The most distinctive feature of this site is a tryptophan, a broad, flat, greasy side chain that sits among leucines and isoleucines with acids close by. It belongs to a DUF5069 domain-containing protein from Bacteria, and the binder facing it is a 70-residue minibinder made of short helices. Every structure and every verdict below comes out of a computer; none of it has been measured in an assay.

Target sequence: MDLTQSFPRSPKNKLSGLVMVPRMLDKARAYNANTLGEYIFPCPLDKIILEYMETDDEKIIRLVQKLGDKEIGLWIDKQCSNRSQIEKDRINNKILERKPDTQESLDYFTKIRDQIDPTHTDIVTWVDLLDLDENRIPPKTQQ

Starting binder: MSRVEVARALLYIAENYDHSPSMRRRAAEIVLEENGFEGDPRLRRIAAAAFRDIRRGRRLYRELVREAES

A model of the two together, with the target as the first chain:
């Protein structure tokens, strides 16, 4: 994976029922290949998922050297086998629903969004803004 | 906003989600330019540190706060 020439997968993508994991694996692979560019591994959202899985970035780096996504998903299934679907939903929602929670941060969020694409006033979460910035959300069609 | 308030806004953005390089640069530039700090190397250093490692960003933020109170 060469992240100097492409985007990692969306933070919304799931592996083994957890958001962020496909994106994190893309970054871990790029880290191993020295093609991470200016992306950061582990970033704050990576750390949330790593803490939930009770593992760390060094383990993930080793797993991606040997395994593809399917095999890593099986490892995650075992790693989280004592966790309910309700617990997975809570961590996913924590990430997916995070949005500005002060007027100050809302003002800055709005300005960033409008600089990228002012047709998307429906975007209100940080992960959606990331998708917009990485060209996964097209401009809205006019009526 | 004050210089300290701008630094706090950058920390908030950094603490709570993944960043693309483009989004990180855009966020920092917008916050700095709108508040009149586009040429402030101290705030740029705080933003860069916070987006990579929030602990470093918080440490630099606390130094800025102490200077503002002295």
């Amino acid at each position: 994976m060469d992240l100097t020439q492409s985007f990692p997968r969306s933070p919304k993508n799931k592996l083994s029922g957890l958001v962020m994991v496909p994106r994190m694996l893309d970054k871990a692979r790029a880290y191993n290949a020295n093609t991470l560019g200016e992306y950061i591994f582990p970033c704050p959202l990576d750390k949330i998922i790593l803490e939930y899985m009770e593992t760390d970035d060094e383990k993930i780096i080793r797993l991606v050297q040997k395994l593809g996504d399917k095999e890593i998903g099986l490892w995650i299934d075992k790693q989280c086998s004592n966790r309910s679907q309700i617990e997975k939903d809570r961590i996913n929602n924590k990430i997916l629903e995070r949005k500005p929670d002060t007027q100050e941060s809302l003002d800055y969020f709005t300005k960033i969004r409008d600089q990228i694409d002012p047709t998307h006033t429906d975007i209100v979460t940080w992960v959606d803004l990331l998708d917009l910035d990485e060209n996964r959300i097209p401009p809205k069609t006019q009526q | 906003m004050s210089r300290v308030e701008v630094a706090r806004a950058l920390l908030y953005i950094a603490e709570n989600y993944d960043h693309s390089p483009s989004m990180r640069r855009r966020a920092a530039e917008i916050v700095l330019e709108e508040n009149g700090f586009e040429g402030d190397p101290r705030l740029r250093r705080i933003a860069a540190a916070a987006f990579r490692d929030i602990r470093r960003g918080r440490r630099l933020y606390r130094e800025l706060v102490r200077e503002a109170e002295s």

The tryptophan is the target's Trp126. Around it lie Leu129, Leu130 and Ile112, with Asp133 at the edge. To one side is a loop region with Glu38, Tyr39, Ile40, Cys43, Pro44 and Leu45; to the other are Tyr108 and Lys111. The binder covers all this mainly with its second helix and the loop before it. In the starting model, its Met23 lies over Trp126, its Ser20 and Ser22 hydrogen-bond to Asp133, and its Arg25 pairs with Glu38. This starting design is the first baseline.

## I13M/P21A

This mutant changes two binder residues. Ile13, in helix 1, has no lasting contact with the target. Pro21, at the start of helix 2, rests against the target's Glu38 and Tyr39.

I13M/P21A, binder against the target: a large predicted regression from the baseline. The model finds no dependable placement for the mutant, so there are no new contacts to read. Alanine offers less surface than proline to Tyr39, which may matter, but the two swaps aren't separated. The baseline stands.

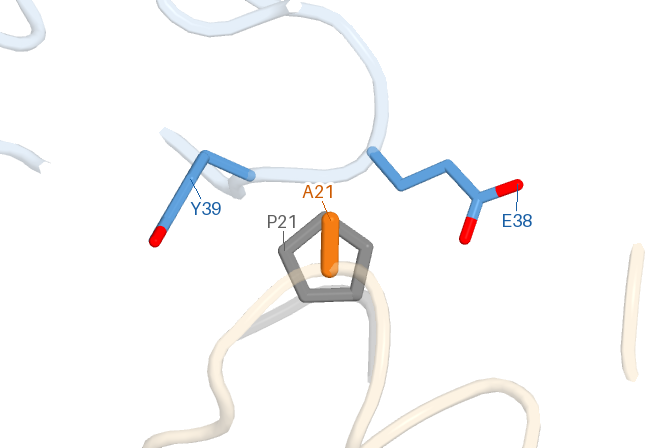
P21A at the start of helix 2, with the old side chain in gray, the new one in orange and the target's Glu38 and Tyr39 in blue. In every panel, a dashed line is a polar contact in that particular model; the description keeps to bonds found in a majority of the models.

## M23I

Met23 sits in the binder's helix 2 and touches the target's Trp126, Leu129, Leu130 and Asp133. The swap makes it isoleucine, shorter and branched.

As far as binding the target goes, M23I is predicted to be beneficial. Ile23 keeps Leu129, Leu130 and Asp133, drops Trp126 and picks up Ile112. A compact greasy side chain probably suits this greasy patch. M23I is carried forward into the new baseline.

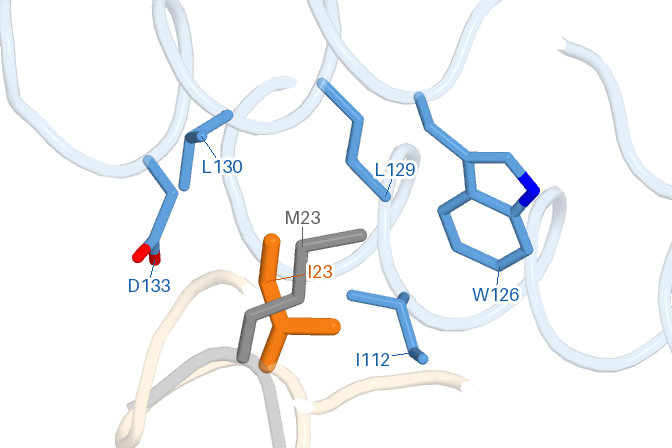
M23I on helix 2, with the target's Ile112, Trp126, Leu129, Leu130 and Asp133.

## D18A/R25E/R45E

In the baseline, the binder's loop residue Asp18 rests on the target's Ile40 and Pro44. Arg25, in helix 2, forms a salt bridge with Glu38, while Arg45, in helix 3, has no steady contact. The swaps shorten the first and reverse the charge of the other two.

With D18A/R25E/R45E, the overall complex is predicted to be far more loosely bound. No trustworthy pose emerges. Glu25 would put a negative charge near the target's negative Glu38, a likely problem, though the trio can't be untangled. The baseline stands.

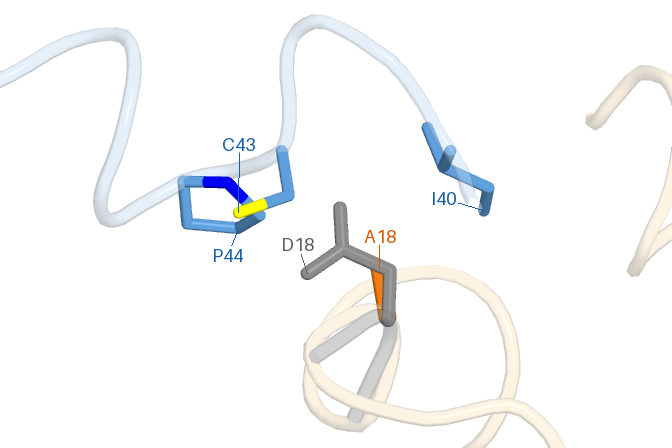
D18A in the binder's loop, with the target's Ile40, Cys43 and Pro44.

## D18A/H19N

Asp18 is trimmed to alanine again, this time beside a swap at His19. That histidine packs against the target's Pro44, Leu45 and Leu130, and its backbone hydrogen-bonds to Arg23.

My guess, following the prediction, is that D18A/H19N weakens binding. Ala18 keeps Pro44 but loses Ile40. Asn19's side chain gains a hydrogen bond to the backbone of Leu45, yet gives up Pro44 and the bond to Arg23. A small polar side chain is perhaps a poor match for such greasy neighbors. The baseline stands.

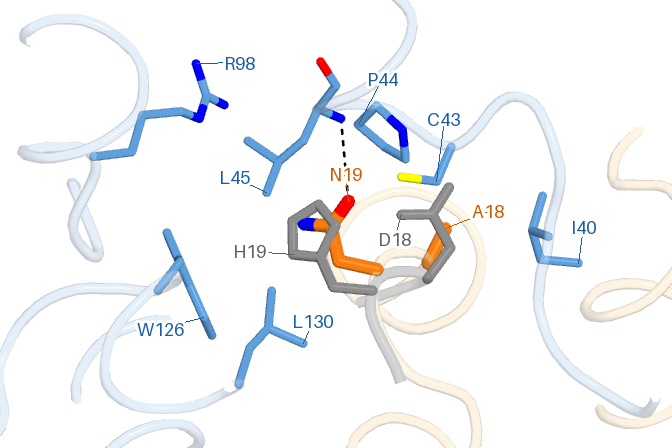
H19N and D18A in the loop, with the target's Ile40, Cys43, Pro44, Leu45, Arg98, Trp126 and Leu130.

## A14F

Ala14 is in the binder's helix 1 and touches nothing on the target. The swap gives it a large aromatic ring.

A14F, binder against the target: no predicted change from the baseline. Phe14 doesn't reach the target either, which fits the flat result. Elsewhere, the binder's Phe51 now leans on Glu38, with no visible benefit. The baseline stands.

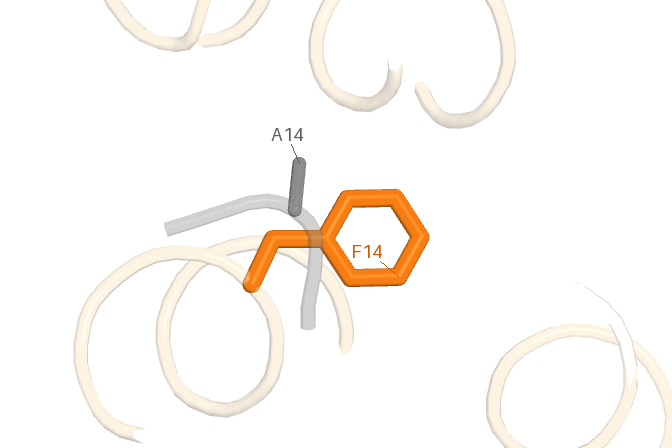
A14F on helix 1, with no target residue close enough to be drawn.

## A27K/V31R/E34G

These three swaps run along the binder's helix 2. Ala27 only grazes the target's Ile112, Val31 packs on Tyr108, and Glu34 pairs with Lys111.

As far as binding the target goes, A27K/V31R/E34G is predicted to be neutral. Lys27 now lies against Tyr108, Ile112 and Trp126, and Arg31 forms a salt bridge with Glu104 and a hydrogen bond to Tyr108. Gly34 loses its contacts with Lys111, and the binder's Tyr17 lets go of Tyr108. The gains and losses may roughly cancel. The baseline stands.

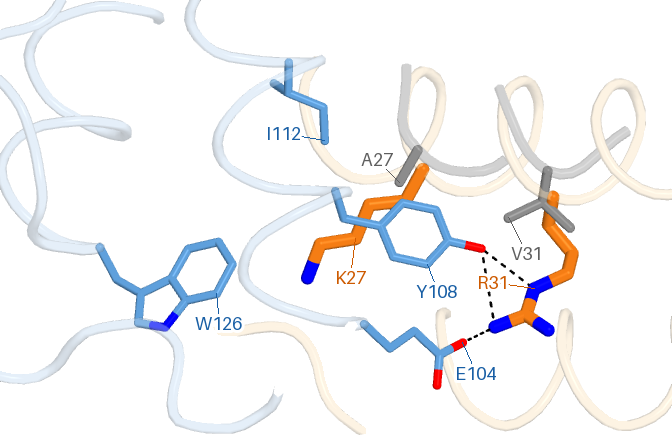
A27K and V31R on helix 2, with the target's Glu104, Tyr108, Ile112 and Trp126.

## I54R

Ile54, in the binder's helix 4, has no steady contact with the target. The swap replaces it with a long, charged arginine.

With I54R, the overall complex is predicted to be just as tightly bound. Arg54 finds no lasting partner, so an unchanged result is unsurprising. The baseline stands.

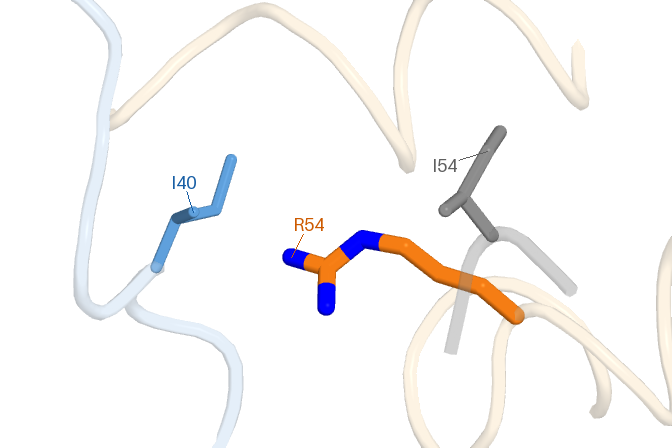
I54R on helix 4, with the target's Ile40.

## Y17W/D18I

Two neighbors in the binder's loop change together. Tyr17 packs on the target's Tyr108, Ile112 and Trp126; Asp18 rests on Ile40 and Pro44.

My guess, in line with the prediction, is that Y17W/D18I weakens binding. The contacts don't explain it: Trp17 keeps all its old partners and adds Ser105 and Phe109, while Ile18 adds Cys43. More touching is evidently not always better in the model. The baseline stands.

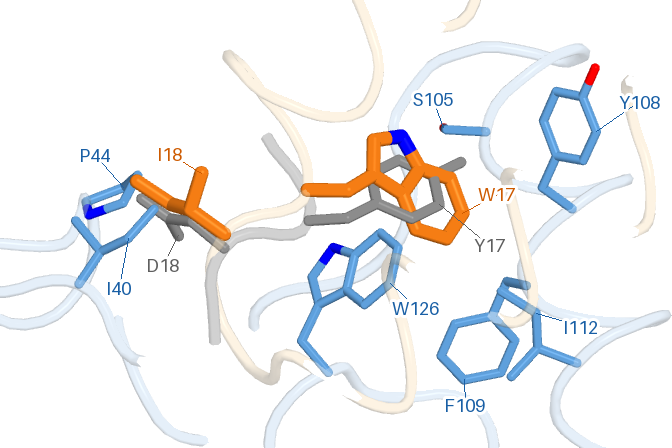
Y17W and D18I in the loop, with the target's Ile40, Pro44, Ser105, Tyr108, Phe109, Ile112 and Trp126.

## I13F/I54R

I54R returns, now paired with a swap at Ile13 in helix 1. Neither isoleucine has a steady contact with the target.

I13F/I54R, binder against the target: no predicted change from the baseline. Phe13 reaches Tyr108, Arg54 just grazes Ile40, and the binder's Arg52 forms a salt bridge with Glu38. Why these additions bring no gain isn't clear from the contacts. The baseline stands.

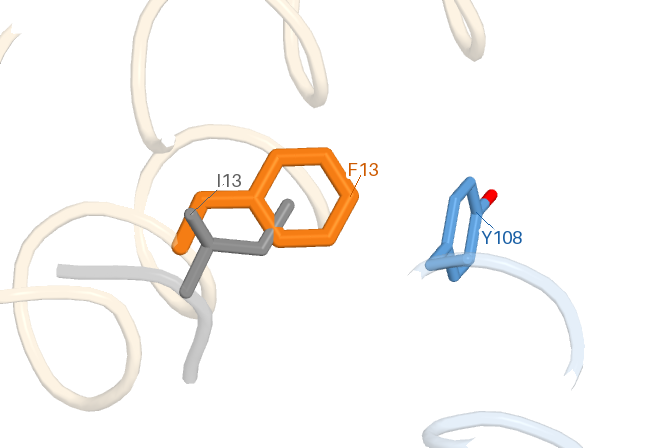
I13F on helix 1, with the target's Tyr108.

## S20F/R52N

Ser20, in the loop just before the binder's helix 2, hydrogen-bonds to the target's Asp133. Arg52, in helix 3, makes only a light touch on Glu38.

As far as binding the target goes, S20F/R52N is predicted to be strongly detrimental. The model can't place the mutant reliably. Phenylalanine is much bulkier than serine and can't make its side-chain hydrogen bond, which may be the trouble, but R52N could contribute. The baseline stands.

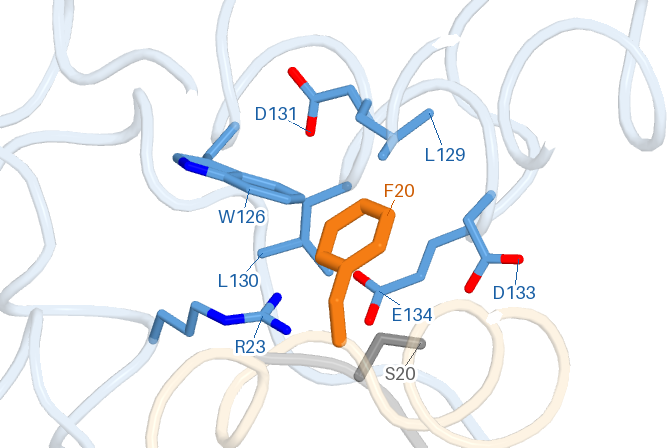
S20F laid onto the earlier design's pose, with the target's Arg23, Trp126, Leu129, Leu130, Asp131, Asp133 and Glu134.

## S20P

Here Ser20, with its hydrogen bond to the target's Asp133, changes alone, to proline.

With S20P, the overall complex is predicted to be far more loosely bound. Again no reliable pose appears, and this time one swap is responsible. Proline lacks serine's hydroxyl and stiffens the backbone, either of which could upset this loop. The baseline stands.

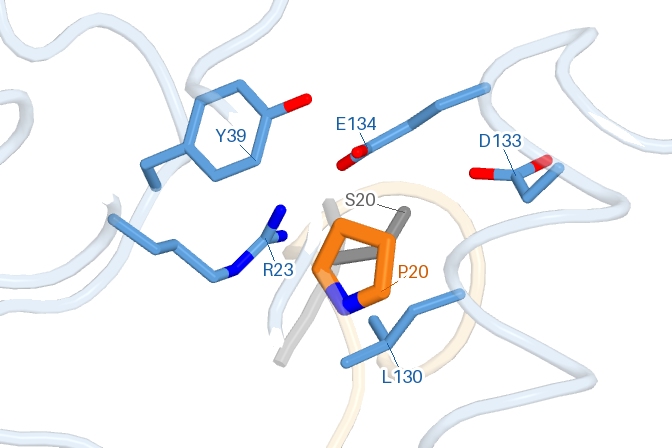
S20P in the loop, with the target's Arg23, Tyr39, Leu130, Asp133 and Glu134.

## Y12F/S22E/R24Q

The binder's Tyr12 brushes the target's Asp101. Ser22 hydrogen-bonds to Asp133, and Arg24's side chain hydrogen-bonds to the backbone of Glu38.

My guess, as the model sees it, is that Y12F/S22E/R24Q weakens binding severely. There is no dependable pose to inspect. Glu22 would bring a negative charge toward the negative Asp133, a plausible culprit, though nothing here isolates it. The baseline stands.

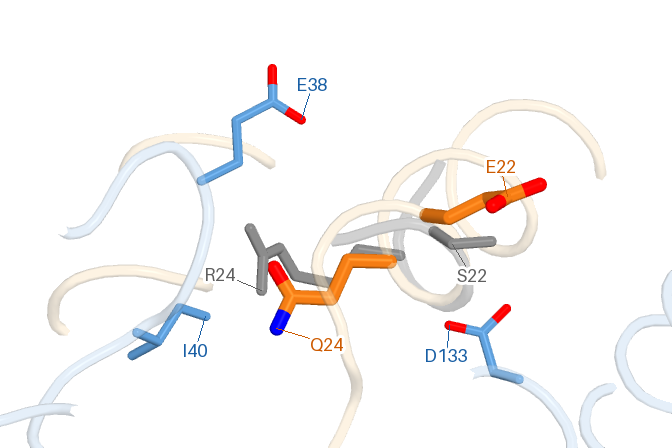
R24Q and S22E on helix 2, with the target's Glu38, Ile40 and Asp133.

## D18A/H19F/R24F

D18A comes back with two new partners. Asp18 touches the target's Ile40 and Pro44; His19 packs on Pro44, Leu45 and Leu130; Arg24 hydrogen-bonds to the backbone of Glu38.

D18A/H19F/R24F, binder against the target: a predicted improvement on the baseline. Phe19 keeps its greasy neighbors and adds Trp126. Ala18 makes only light contact, and Phe24 makes none that lasts. Arg26 gains a salt bridge with Asp133, while Ser20 loses its hydrogen bond there. An aromatic ring probably suits the pocket around residue 19, but the three swaps arrive together. All three are carried forward.

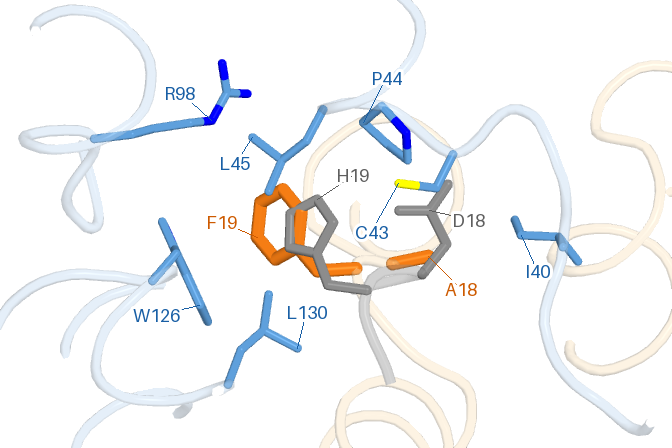
H19F and D18A in the loop, with the target's Ile40, Cys43, Pro44, Leu45, Arg98, Trp126 and Leu130.

## F19L/R26K

Phe19 of the new baseline packs on the target's Pro44, Leu45, Trp126 and Leu130. Arg26, in helix 2, packs on Ile112 and Ile116, hydrogen-bonds to Gln115 and pairs with Asp133.

As far as binding the target goes, F19L/R26K is predicted to be detrimental. Leu19 touches the same four residues. Lys26 keeps its salt bridge but loses the hydrogen bond to Gln115, which may be part of the cost. The baseline stands.

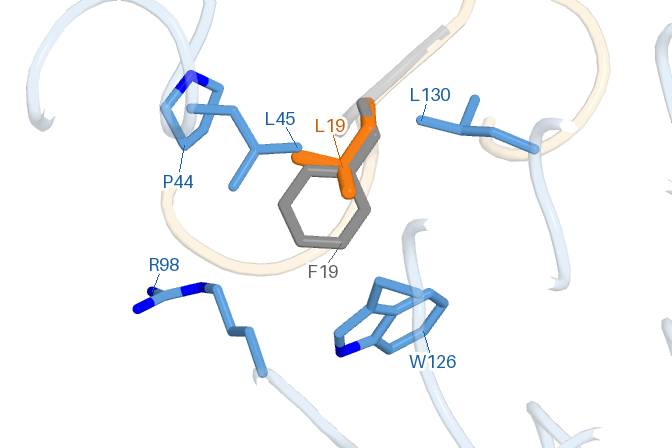
F19L in the loop, with the target's Pro44, Leu45, Arg98, Trp126 and Leu130.

## F19N

Phe19 now changes alone, to asparagine, giving up a ring that packs on the target's Pro44, Leu45, Trp126 and Leu130.

With F19N, the overall complex is predicted to be more loosely bound. Asn19 loses Trp126, though it gains Cys43 and a hydrogen bond to the backbone of Leu45. Ser20 regains its bond to Asp133, while Arg26 loses its salt bridge there. A polar side chain likely gives up too much greasy contact. The baseline stands.

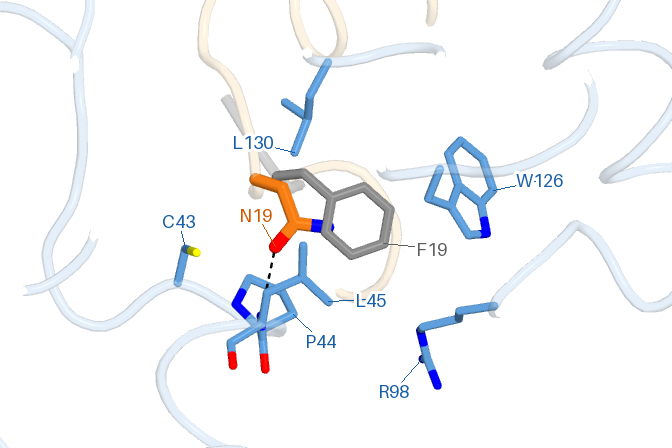
F19N in the loop, with the target's Cys43, Pro44, Leu45, Arg98, Trp126 and Leu130.

## Y12D/F19L/I30L

Tyr12 lightly touches the target's Asp101 and Thr102, Phe19 fills its usual pocket, and Ile30, in helix 2, packs on Tyr108 and Lys111.

My guess, again from the prediction, is that Y12D/F19L/I30L weakens binding. Asp12 makes no steady contact, Leu19 loses Pro44, and Leu30 keeps both partners. Tyr17's hydrogen bond to Asp101 also goes. A negative Asp12 near the negative Asp101 may not help, but the blame can't be assigned. The baseline stands.

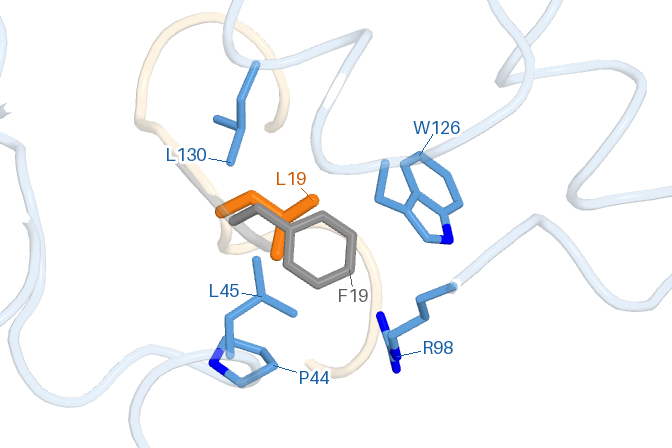
F19L in the loop, with the target's Pro44, Leu45, Arg98, Trp126 and Leu130.

## Y17W/F19L/I30A

Tyr17 hydrogen-bonds to the target's Asp101 and packs on Ser105 and Trp126. Phe19 and Ile30 keep the roles just described.

Y17W/F19L/I30A, binder against the target: a predicted regression from the baseline. Trp17 adds Tyr108 and Ile112 but loses the hydrogen bond to Asp101. Leu19 and Ala30 keep their partners, and Arg26 loses its salt bridge with Asp133. The smaller side chains at 19 and 30 may fill the site less well. The baseline stands.

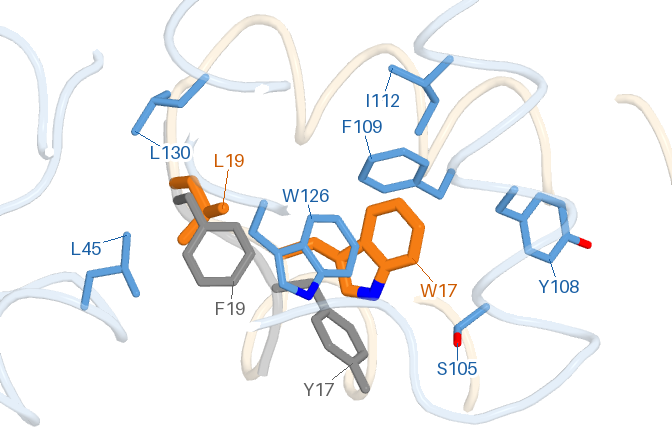
F19L and Y17W in the loop, with the target's Leu45, Ser105, Tyr108, Phe109, Ile112, Trp126 and Leu130.

## A27F/V31L

Both swaps lie on the binder's helix 2. Ala27 just grazes the target's Ile112, and Val31 packs on Tyr108.

As far as binding the target goes, A27F/V31L is predicted to be beneficial. Phe27 packs on Tyr108 and Ile112, Leu31 stays on Tyr108, and Ile30 extends to Ile112 and Gln115. Tyr17 loses Ser105 and its bond to Asp101. Larger greasy side chains probably cover this helical face better. Both are carried forward.

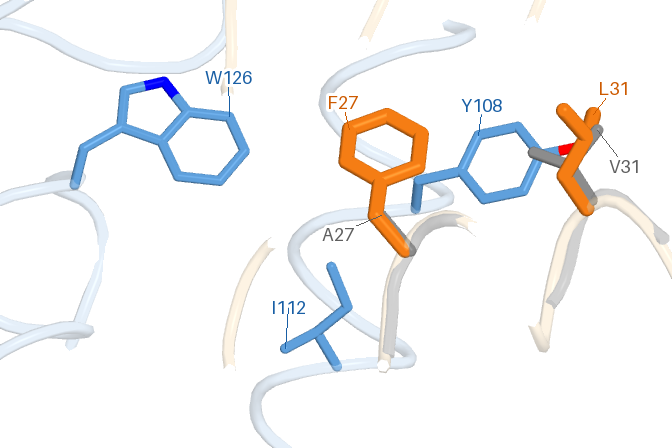
A27F and V31L on helix 2, with the target's Tyr108, Ile112 and Trp126.

## A18D/F19L/I30L

Ala18 only skims the target's Ile40, Cys43 and Pro44. Phe19 now packs on Arg98 as well as Pro44, Leu45, Trp126 and Leu130, and Ile30 packs on Tyr108, Lys111, Ile112 and Gln115.

With A18D/F19L/I30L, the overall complex is predicted to be more loosely bound. Asp18 gains a salt bridge with Arg98, but Leu19 keeps only Trp126 and Leu30 only Tyr108. The new charge pair may not repay that lost packing. The baseline stands.

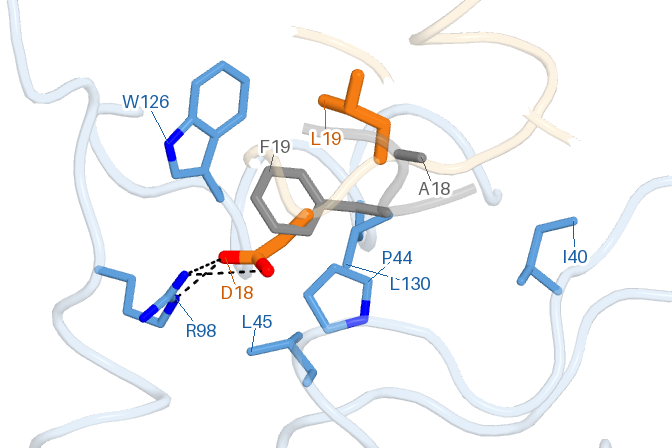
F19L and A18D in the loop, with the target's Ile40, Pro44, Leu45, Arg98, Trp126 and Leu130.

## The best design

The overall best is therefore the A27F/V31L mutant, which also carries M23I, D18A, H19F and R24F. It is predicted to bind far better than the starting design.

Final binder: MSRVEVARALLYIAENYAFSPSIFRRFAEILLEENGFEGDPRLRRIAAAAFRDIRRGRRLYRELVREAES

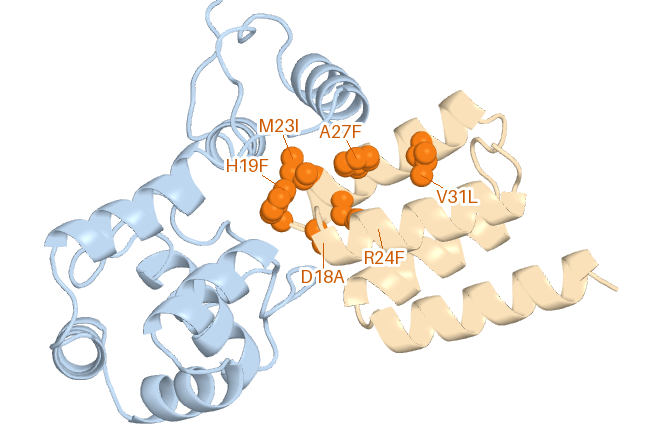
The whole final complex, with the target in pale blue, the binder in pale orange and the side chains that differ from the start as orange spheres.

## What this target wants from a binder

The predictions favor a greasy core with a few well-placed polar contacts. At binder position 19, they favor phenylalanine, against the target's Pro44, Leu45, Trp126 and Leu130. Asparagine is worse there even as a lone swap; leucine appears only in weaker combinations. At 23, isoleucine beats methionine on its own. At 27 and 31, phenylalanine and leucine help as a pair facing Tyr108 and Ile112, whereas a charged pair, tested with E34G, brings no gain.

Position 20 should stay serine: proline alone is severely damaging. Its hydrogen bond to Asp133 is less clearly essential, since the better designs can lack it. Keeping Arg25 opposite Glu38, Arg26 near Asp133 and Gln115, and Pro21 against Tyr39 is sensible, though their swaps were only tried in company. Tyr17 and Ile30 also look worth keeping, with the same doubt. Position 18 stays open, because alanine appears in both better and worse mutants.

What to avoid is polarity in the pocket at 19, proline at 20 and, more tentatively, negative charge facing Glu38 or Asp133. Extra contacts alone are no guarantee, and changes at 14 or 54, away from the main interface, are predicted to matter little.